Biochemist: The site on this putative nickel-responsive regulator is a strand edge flanked by hydrophobic side chains. How does a minibinder cover that greasy surface while satisfying the strand's polar backbone?

The target is: MSARFSVSFPKHLLEELEKISRSEGISRSSLLQRAAEMYIVNTKWISSEGKVAGAIAIHYNHDVHGLEEKITDIQHEFMDVIISALHIHLTEKNCMLIIAVKGDAERIKHLMTSISKLHGIKTSSFCSISSDID

The 64-residue starting binder is: GEYLEVVVESRDEELAERVRRAIRRYQEQGINGMLELAAAIVRALIRYLPAGSYVEITITRRRN

Co-folded model of the target and the binder:
Amino acid sequence: MSARFSVSFPKHLLEELEKISRSEGISRSSLLQRAAEMYIVNTKWISSEGKVAGAIAIHYNHDVHGLEEKITDIQHEFMDVIISALHIHLTEKNCMLIIAVKGDAERIKHLMTSISKLHGIKTSSFCSISSDID
Amino acid sequence: GEYLEVVVESRDEELAERVRRAIRRYQEQGINGMLELAAAIVRALIRYLPAGSYVEITITRRRN
């Protein structure tokens, strides 16, 4: 059973949604449902407790003065949950940092928010992976 | 042509060399997209290494 409702969007956001809908060949309704599901999963992870494993993806501008040093300093504080850091140079100015993590969810959330608050961070996200991987 | 340069750094040089070897194997298997390679690496790191391993990996697109 499904429920229906109406929403209003800023014009530019709707235009971007329609571009994605056309390029991927999915309806706007399906696209919005997928977006809502992704948001709900992320919200539940943020409130989770116990041990988790996964990756934190950070998109940032390489040119922001001092940013990489600040990120490094934060990583040193959280080495207890960090497996590895992958630095991906997307363009000369745009970098992605992927931090592979395993450990206490609250510690990992704190790591993610500490980096996300830094000036020059464009986006951040977490992808949870089961710690019971054989 | 274009290729992906991968630099691996760790205080544990034996670990770093093992990681380099695994990455070369992925590339030889045809995993040569930047994000595709990064995803394969991350999955392997989470599977096989504990927290505190501290391996740094840098992936850069280069030209010959």
């Amino acid at each position: 059973m499904s429920a229906r409702f109406s929403v209003s969007f800023p014009k530019h956001l709707l235009e971007e949604l329609e571009k994605i809908s056309r390029s991927e060949g999915i309806s706007r309704s399906s696209l919005l449902q997928r977006a809502a599901e992704m948001y709900i999963v992320n919200t539940k992870w943020i409130s989770s407790e116990g041990k988790v494993a996964g990756a934190i993806a950070i998109h940032y501008n390489h040119d922001v003065h001092g940013l990489e040093e600040k990120i490094t300093d934060i990583q040193h504080e959280f080495m207890d949950v960090i497996i590895s850091a992958l630095h991906i140079h997307l363009t000369e100015k745009n970098c992605m940092l992927i931090i592979a993590v395993k450990g206490d969810a609250e510690r990992i959330k704190h790591l993610m928010t500490s980096i996300s608050k830094l000036h020059g961070i464009k986006t951040s996200s977490f992808c949870s992976i089961s710690s019971d991987i054989d | 042509g274009e290729y992906l340069e991968v630099v691996v750094e760790s205080r544990d040089e034996e670990l770093a060399e093992r990681v380099r070897r695994a990455i070369r194997r992925y590339q030889e298997q045809g995993i040569n997209g930047m994000l595709e390679l990064a995803a394969a690496i991350v999955r392997a790191l989470i599977r096989y290494l504990p927290a505190g391993s501290y391996v740094e990996i840098t992936i850069t697109r280069r030209r010959n």

Structural biologist: Every structure and binding effect here comes from prediction, not measurement. The binder lays its second strand along that edge, with V55, I57 and I59 forming backbone hydrogen bonds to the target stretch from S84 to H89. Its second helix covers target I83, L86 and I88, and the loop between helix and strand passes target M79 to I83.

Biochemist: What comes of R to K at position 47 together with I to V at position 57?

Structural biologist: Predicted binding is essentially unchanged, so the starting design stays. Binder R47, in the second helix, only grazes target I133, and lysine has no lasting contact. On the strand, valine keeps isoleucine's backbone bonds to target A85 and H87 and its contact with L86.

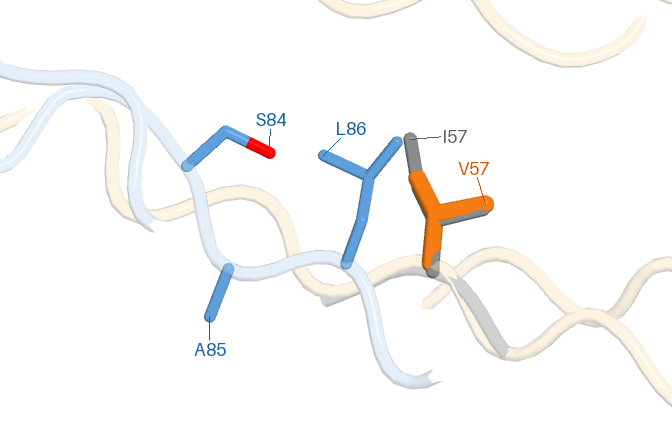
I to V at position 57, with the old side chain gray, the new one orange and target S84, A85 and L86 blue. In every panel, a dashed line is a polar contact in that particular model; the text goes by what most predictions agree on, which may be fewer bonds.

Biochemist: And I to R at position 57?

Structural biologist: Predicted binding is greatly reduced, and the mutant is dropped. It cannot be placed reliably on the target, so its contacts are unknown. Isoleucine lies against target L86, where a long, charged side chain is probably costly to bury.

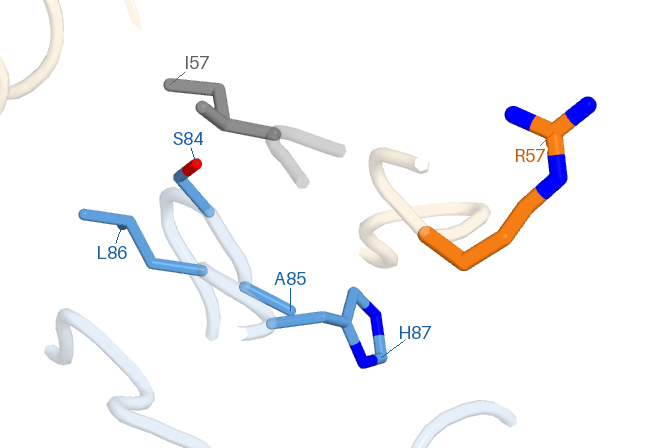
I to R at position 57, laid onto the earlier design's pose, with target S84, A85, L86 and H87.

Biochemist: What about Y to F at position 54, in the loop?

Structural biologist: Predicted binding is improved, making this the best design so far. Tyrosine touches target M79, whereas phenylalanine also reaches Q75, H76 and I82, keeping the backbone bond to I83. Without a hydroxyl to satisfy, the ring may settle more easily against the target's helix.

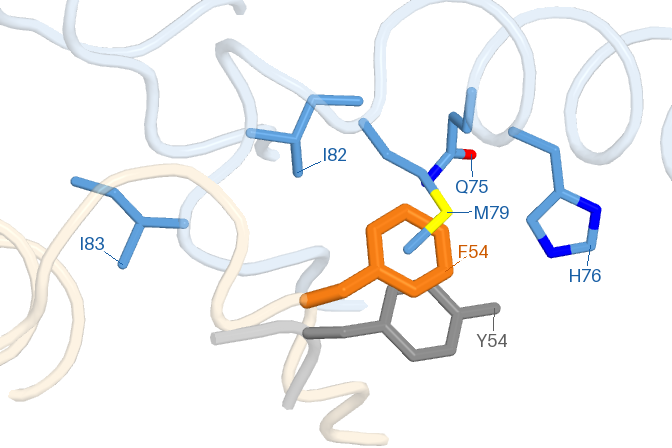
Y to F at position 54, with target Q75, H76, M79, I82 and I83.

Biochemist: With F54 in place, what does I to Q at position 57 do?

Structural biologist: It is predicted to weaken binding sharply and is not kept. No trustworthy bound arrangement emerges. Glutamine is neutral, so charge alone cannot explain this position. Given the valine and arginine outcomes, I infer that target L86 needs a nonpolar neighbor here.

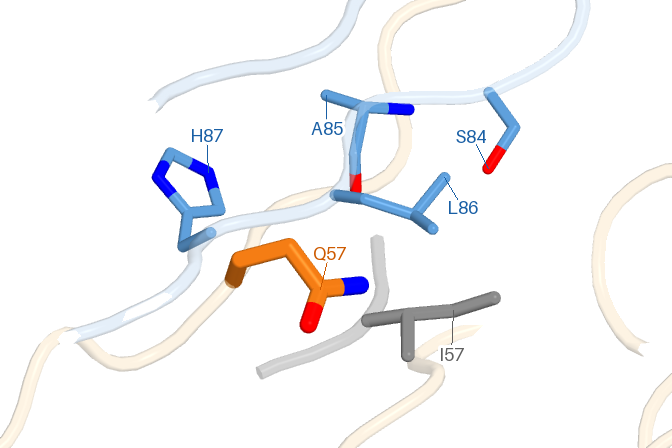
I to Q at position 57, laid onto the earlier design's pose, with target S84, A85, L86 and H87.

Biochemist: How does A to W at position 51 fare?

Structural biologist: The modelled interface deteriorates badly, so alanine stays. In the loop, alanine sits against target V81 and K102, while tryptophan meets K102 and G103. Binder G52 loses its backbone bond to target I82, and binder F54 leaves target Q75 and H76 for I83 and S84. The bulky ring seems to displace the loop.

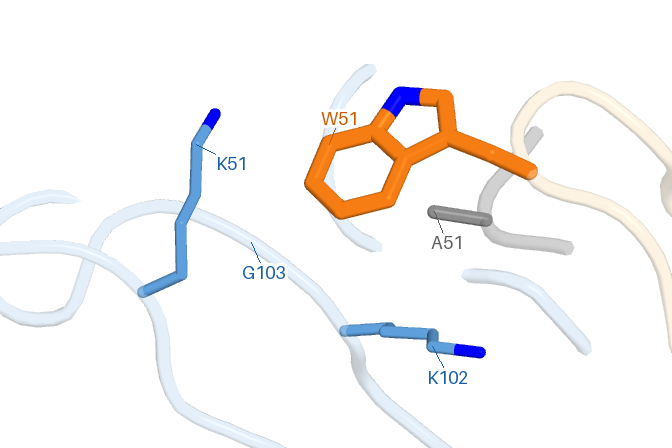
A to W at position 51, with the old binder laid onto the new pose, beside target K51, K102 and G103.

Biochemist: And A to G at position 51?

Structural biologist: This mutant is a better predicted binder and becomes the best design so far. Glycine only brushes the target, but new backbone bonds join binder G52 to target D80 and binder S53 to target I82. Binder L35 also gains contact with target I88. Losing the methyl probably lets the loop backbone fit more closely, consistent with tryptophan's opposite effect.

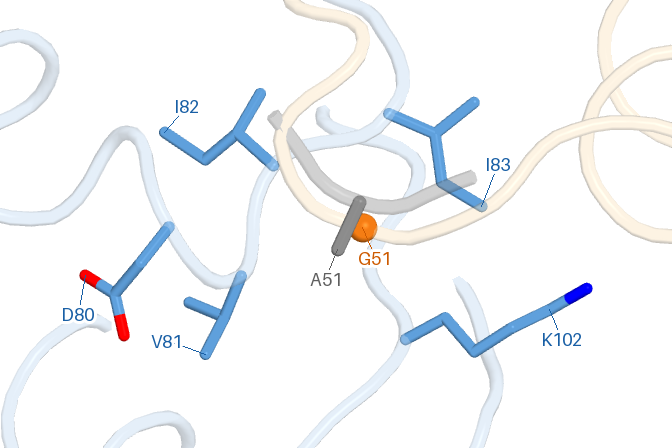
A to G at position 51, with target D80, V81, I82, I83 and K102.

Biochemist: What happens with G to Y at position 52?

Structural biologist: Predicted binding is much reduced, and glycine is retained. Its backbone hydrogen-bonds to target M79, D80 and I82, and tyrosine trades those bonds for nonbonded contact with M79 and I82. Binder S53 also shifts its backbone bond from target I82 to I83. The loop may need a shape that glycine adopts most readily.

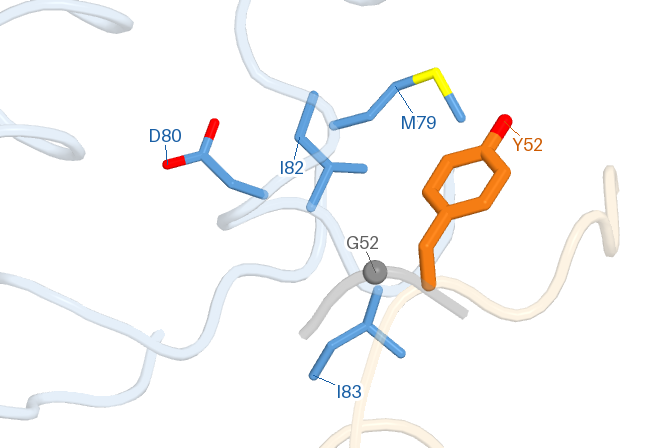
G to Y at position 52, with target M79, D80, I82 and I83.

Biochemist: How about A to L at position 22 with M to P at position 34?

Structural biologist: The modelled interface improves, and both mutations join the best design so far. Position 22, in the first helix, has no persistent target contact before or after. In the second helix, methionine rests on target I88, which proline scarcely reaches. The contacts do not explain the gain, and neither mutation can be credited alone.

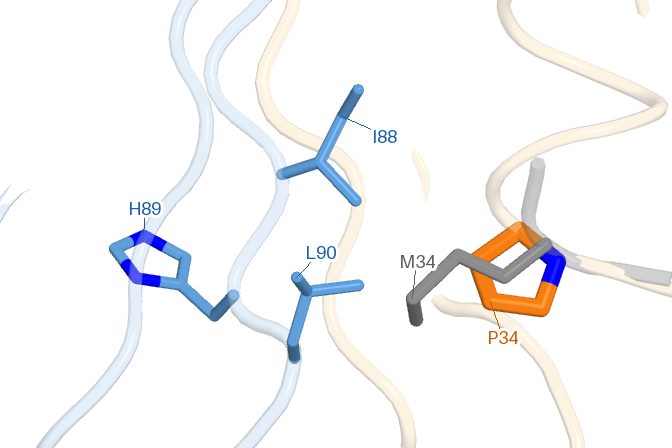
M to P at position 34, with target I88, H89 and L90.

Biochemist: Further along that helix, what of I to T at position 41?

Structural biologist: Predicted binding is about the same, so isoleucine stays. Both residues touch target L86. Threonine is also branched near the backbone and has a methyl group, which may be enough here.

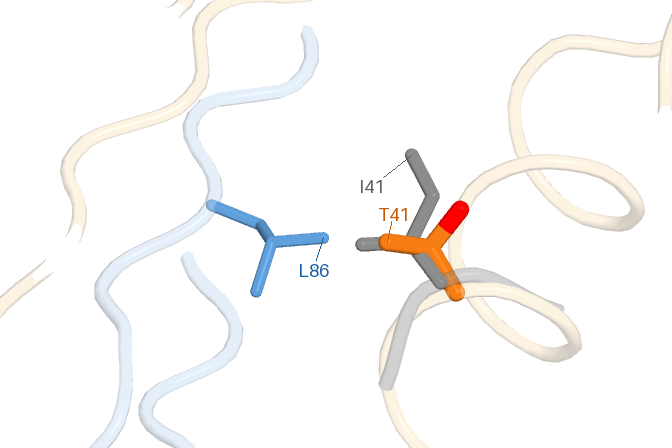
I to T at position 41, with target L86.

Biochemist: And Y to F at position 26?

Structural biologist: The modelled interface is effectively unchanged, and the mutation is left behind. Neither ring engages the target from this spot in the first helix, so the hydroxyl presumably matters little to the interface.

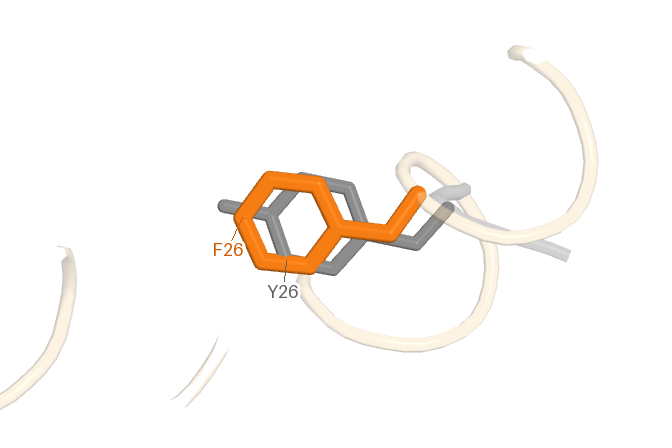
Y to F at position 26, with no target residue close enough to draw.

Biochemist: What follows from L to K at position 35 plus L to I at position 49?

Structural biologist: That is a far poorer predicted binder, and both leucines stay. Binder L35, in the second helix, covers target I88 and L90, whereas lysine merely skims M96. In the loop, isoleucine keeps contact with target I83 but loses the backbone hydrogen bond to K102, and binder G52 and S53 lose backbone bonds too. Either charge beside a hydrophobic patch or altered branching in the loop could be responsible.

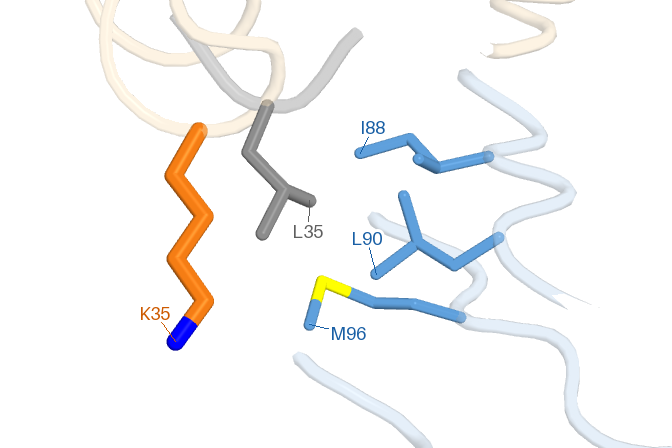
L to K at position 35, with target I88, L90 and M96.

Biochemist: What does E to R at position 9 do?

Structural biologist: It leaves predicted binding roughly unchanged and is not adopted. The charge reverses on the first strand, where neither side chain holds a contact with the target.

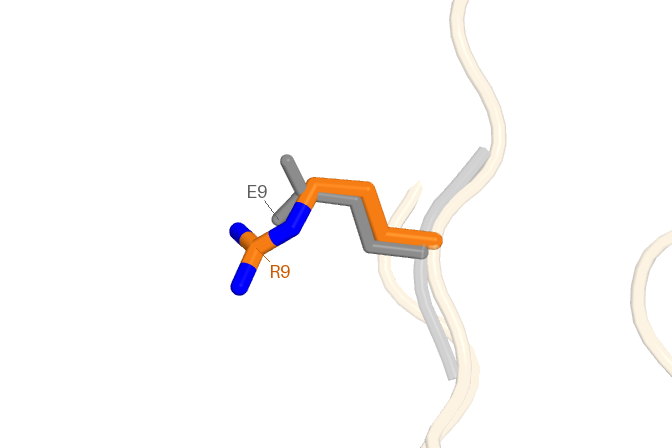
E to R at position 9, with no target residue near enough to show.

Biochemist: How about G to L at position 52 with T to Q at position 58?

Structural biologist: The pair is predicted to weaken binding greatly and is discarded. Leucine loses glycine's backbone bonds and finds no stable partner, while binder I46 loses its hold on target I83 and K102. On the strand, glutamine meets target H87 more fully than threonine does. The earlier tyrosine outcome points toward position 52, though this mutant cannot separate the two.

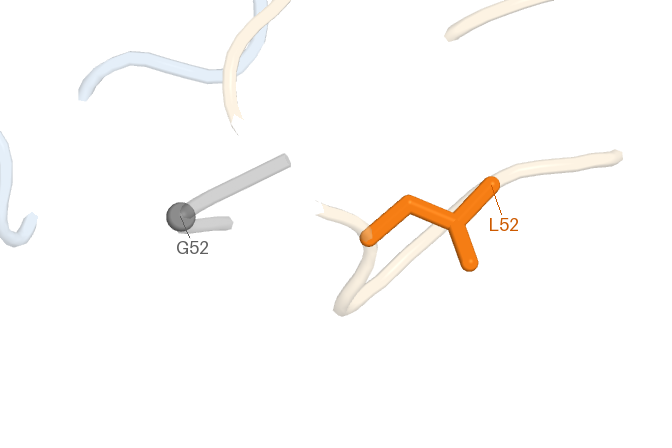
G to L at position 52, with the old binder laid onto the new pose and no target residue close enough to draw.

Biochemist: And S to N at position 10?

Structural biologist: Predicted binding is practically unchanged, so serine remains. One small polar residue replaces another at a loop position with no sustained target contact.

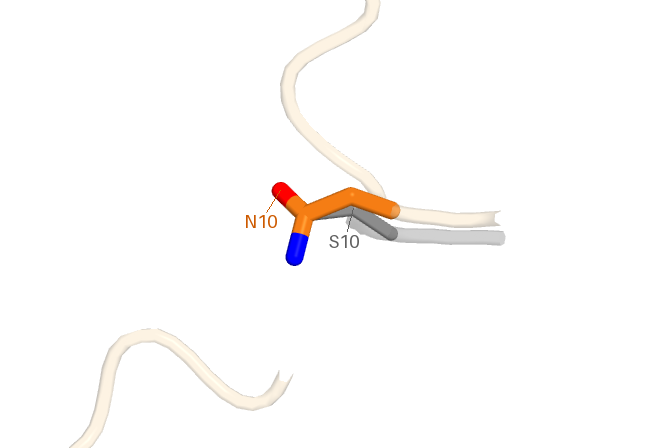
S to N at position 10, with no target residue within drawing range.

Biochemist: What about G to Y at position 52 with T to Q at position 58?

Structural biologist: The modelled interface deteriorates severely, and neither mutation is kept. Glutamine again lies against target H87, but tyrosine gives up glycine's bonds without gaining a lasting contact. Binder I46 and L49 both lose their backbone bonds to target K102. Tyrosine alone sharply reduces predicted binding in an earlier design, so it is the likelier cause.

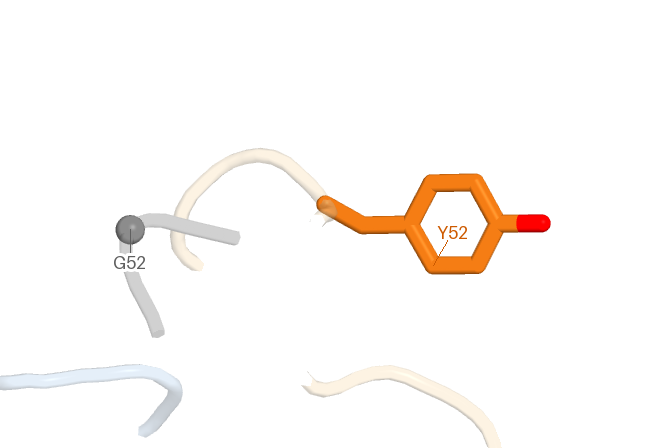
G to Y at position 52, with the old binder laid onto the new pose and no target residue near enough to show.

Biochemist: How does I to F at position 59 fare?

Structural biologist: Predicted binding is about level, and isoleucine stays. Phenylalanine preserves the strand's backbone bonds to target H87 and H89 and its contact with I88. Binder L35 and A38 lose touch with target I88, and binder T60 with target H89, so the larger ring may simply stand in for its neighbors.

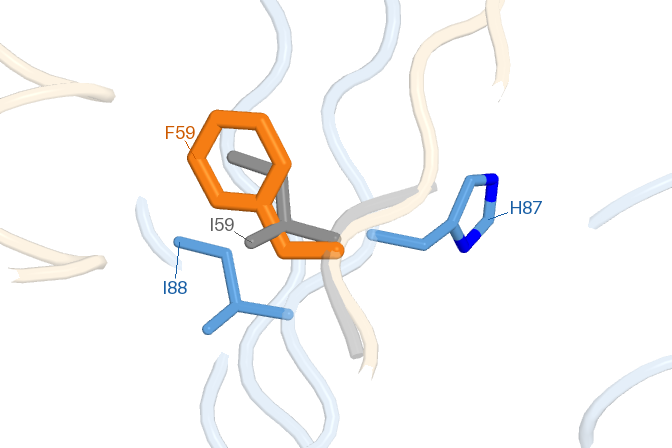
I to F at position 59, with target H87 and I88.

Biochemist: Which design is best overall?

Structural biologist: The one combining Y to F at position 54, A to G at position 51, A to L at position 22 and M to P at position 34. It is a far better predicted binder than the start, with a confidently modelled interface.

Its sequence is: GEYLEVVVESRDEELAERVRRLIRRYQEQGINGPLELAAAIVRALIRYLPGGSFVEITITRRRN

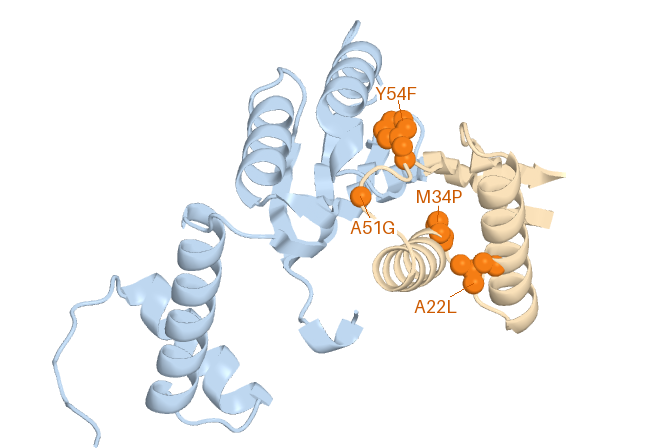
The whole final complex, with the target pale blue, the binder pale orange and side chains that differ from the start as orange spheres.

Biochemist: So what does this target want from a binder?

Structural biologist: The predictions favor a strand whose backbone, at binder positions 55, 57 and 59, pairs with target I83 through H89. Position 57 suits a nonpolar isoleucine or valine, while 59 accepts isoleucine or phenylalanine. Alongside, a largely hydrophobic face formed by binder L35, A38, I41, V42, I46 and L49 covers target I83, L86, I88 and L90, with threonine tolerated at binder position 41. Binder L22 and P34 are favored as a pair, for unclear reasons.

In the binder's loop, the predictions favor glycines at 51 and 52, which appear to let the backbone hydrogen-bond closely, and phenylalanine at 54 against the target's helix. They argue against bulk at 51 or 52, arginine or glutamine at 57, and lysine at 35 combined with isoleucine at 49.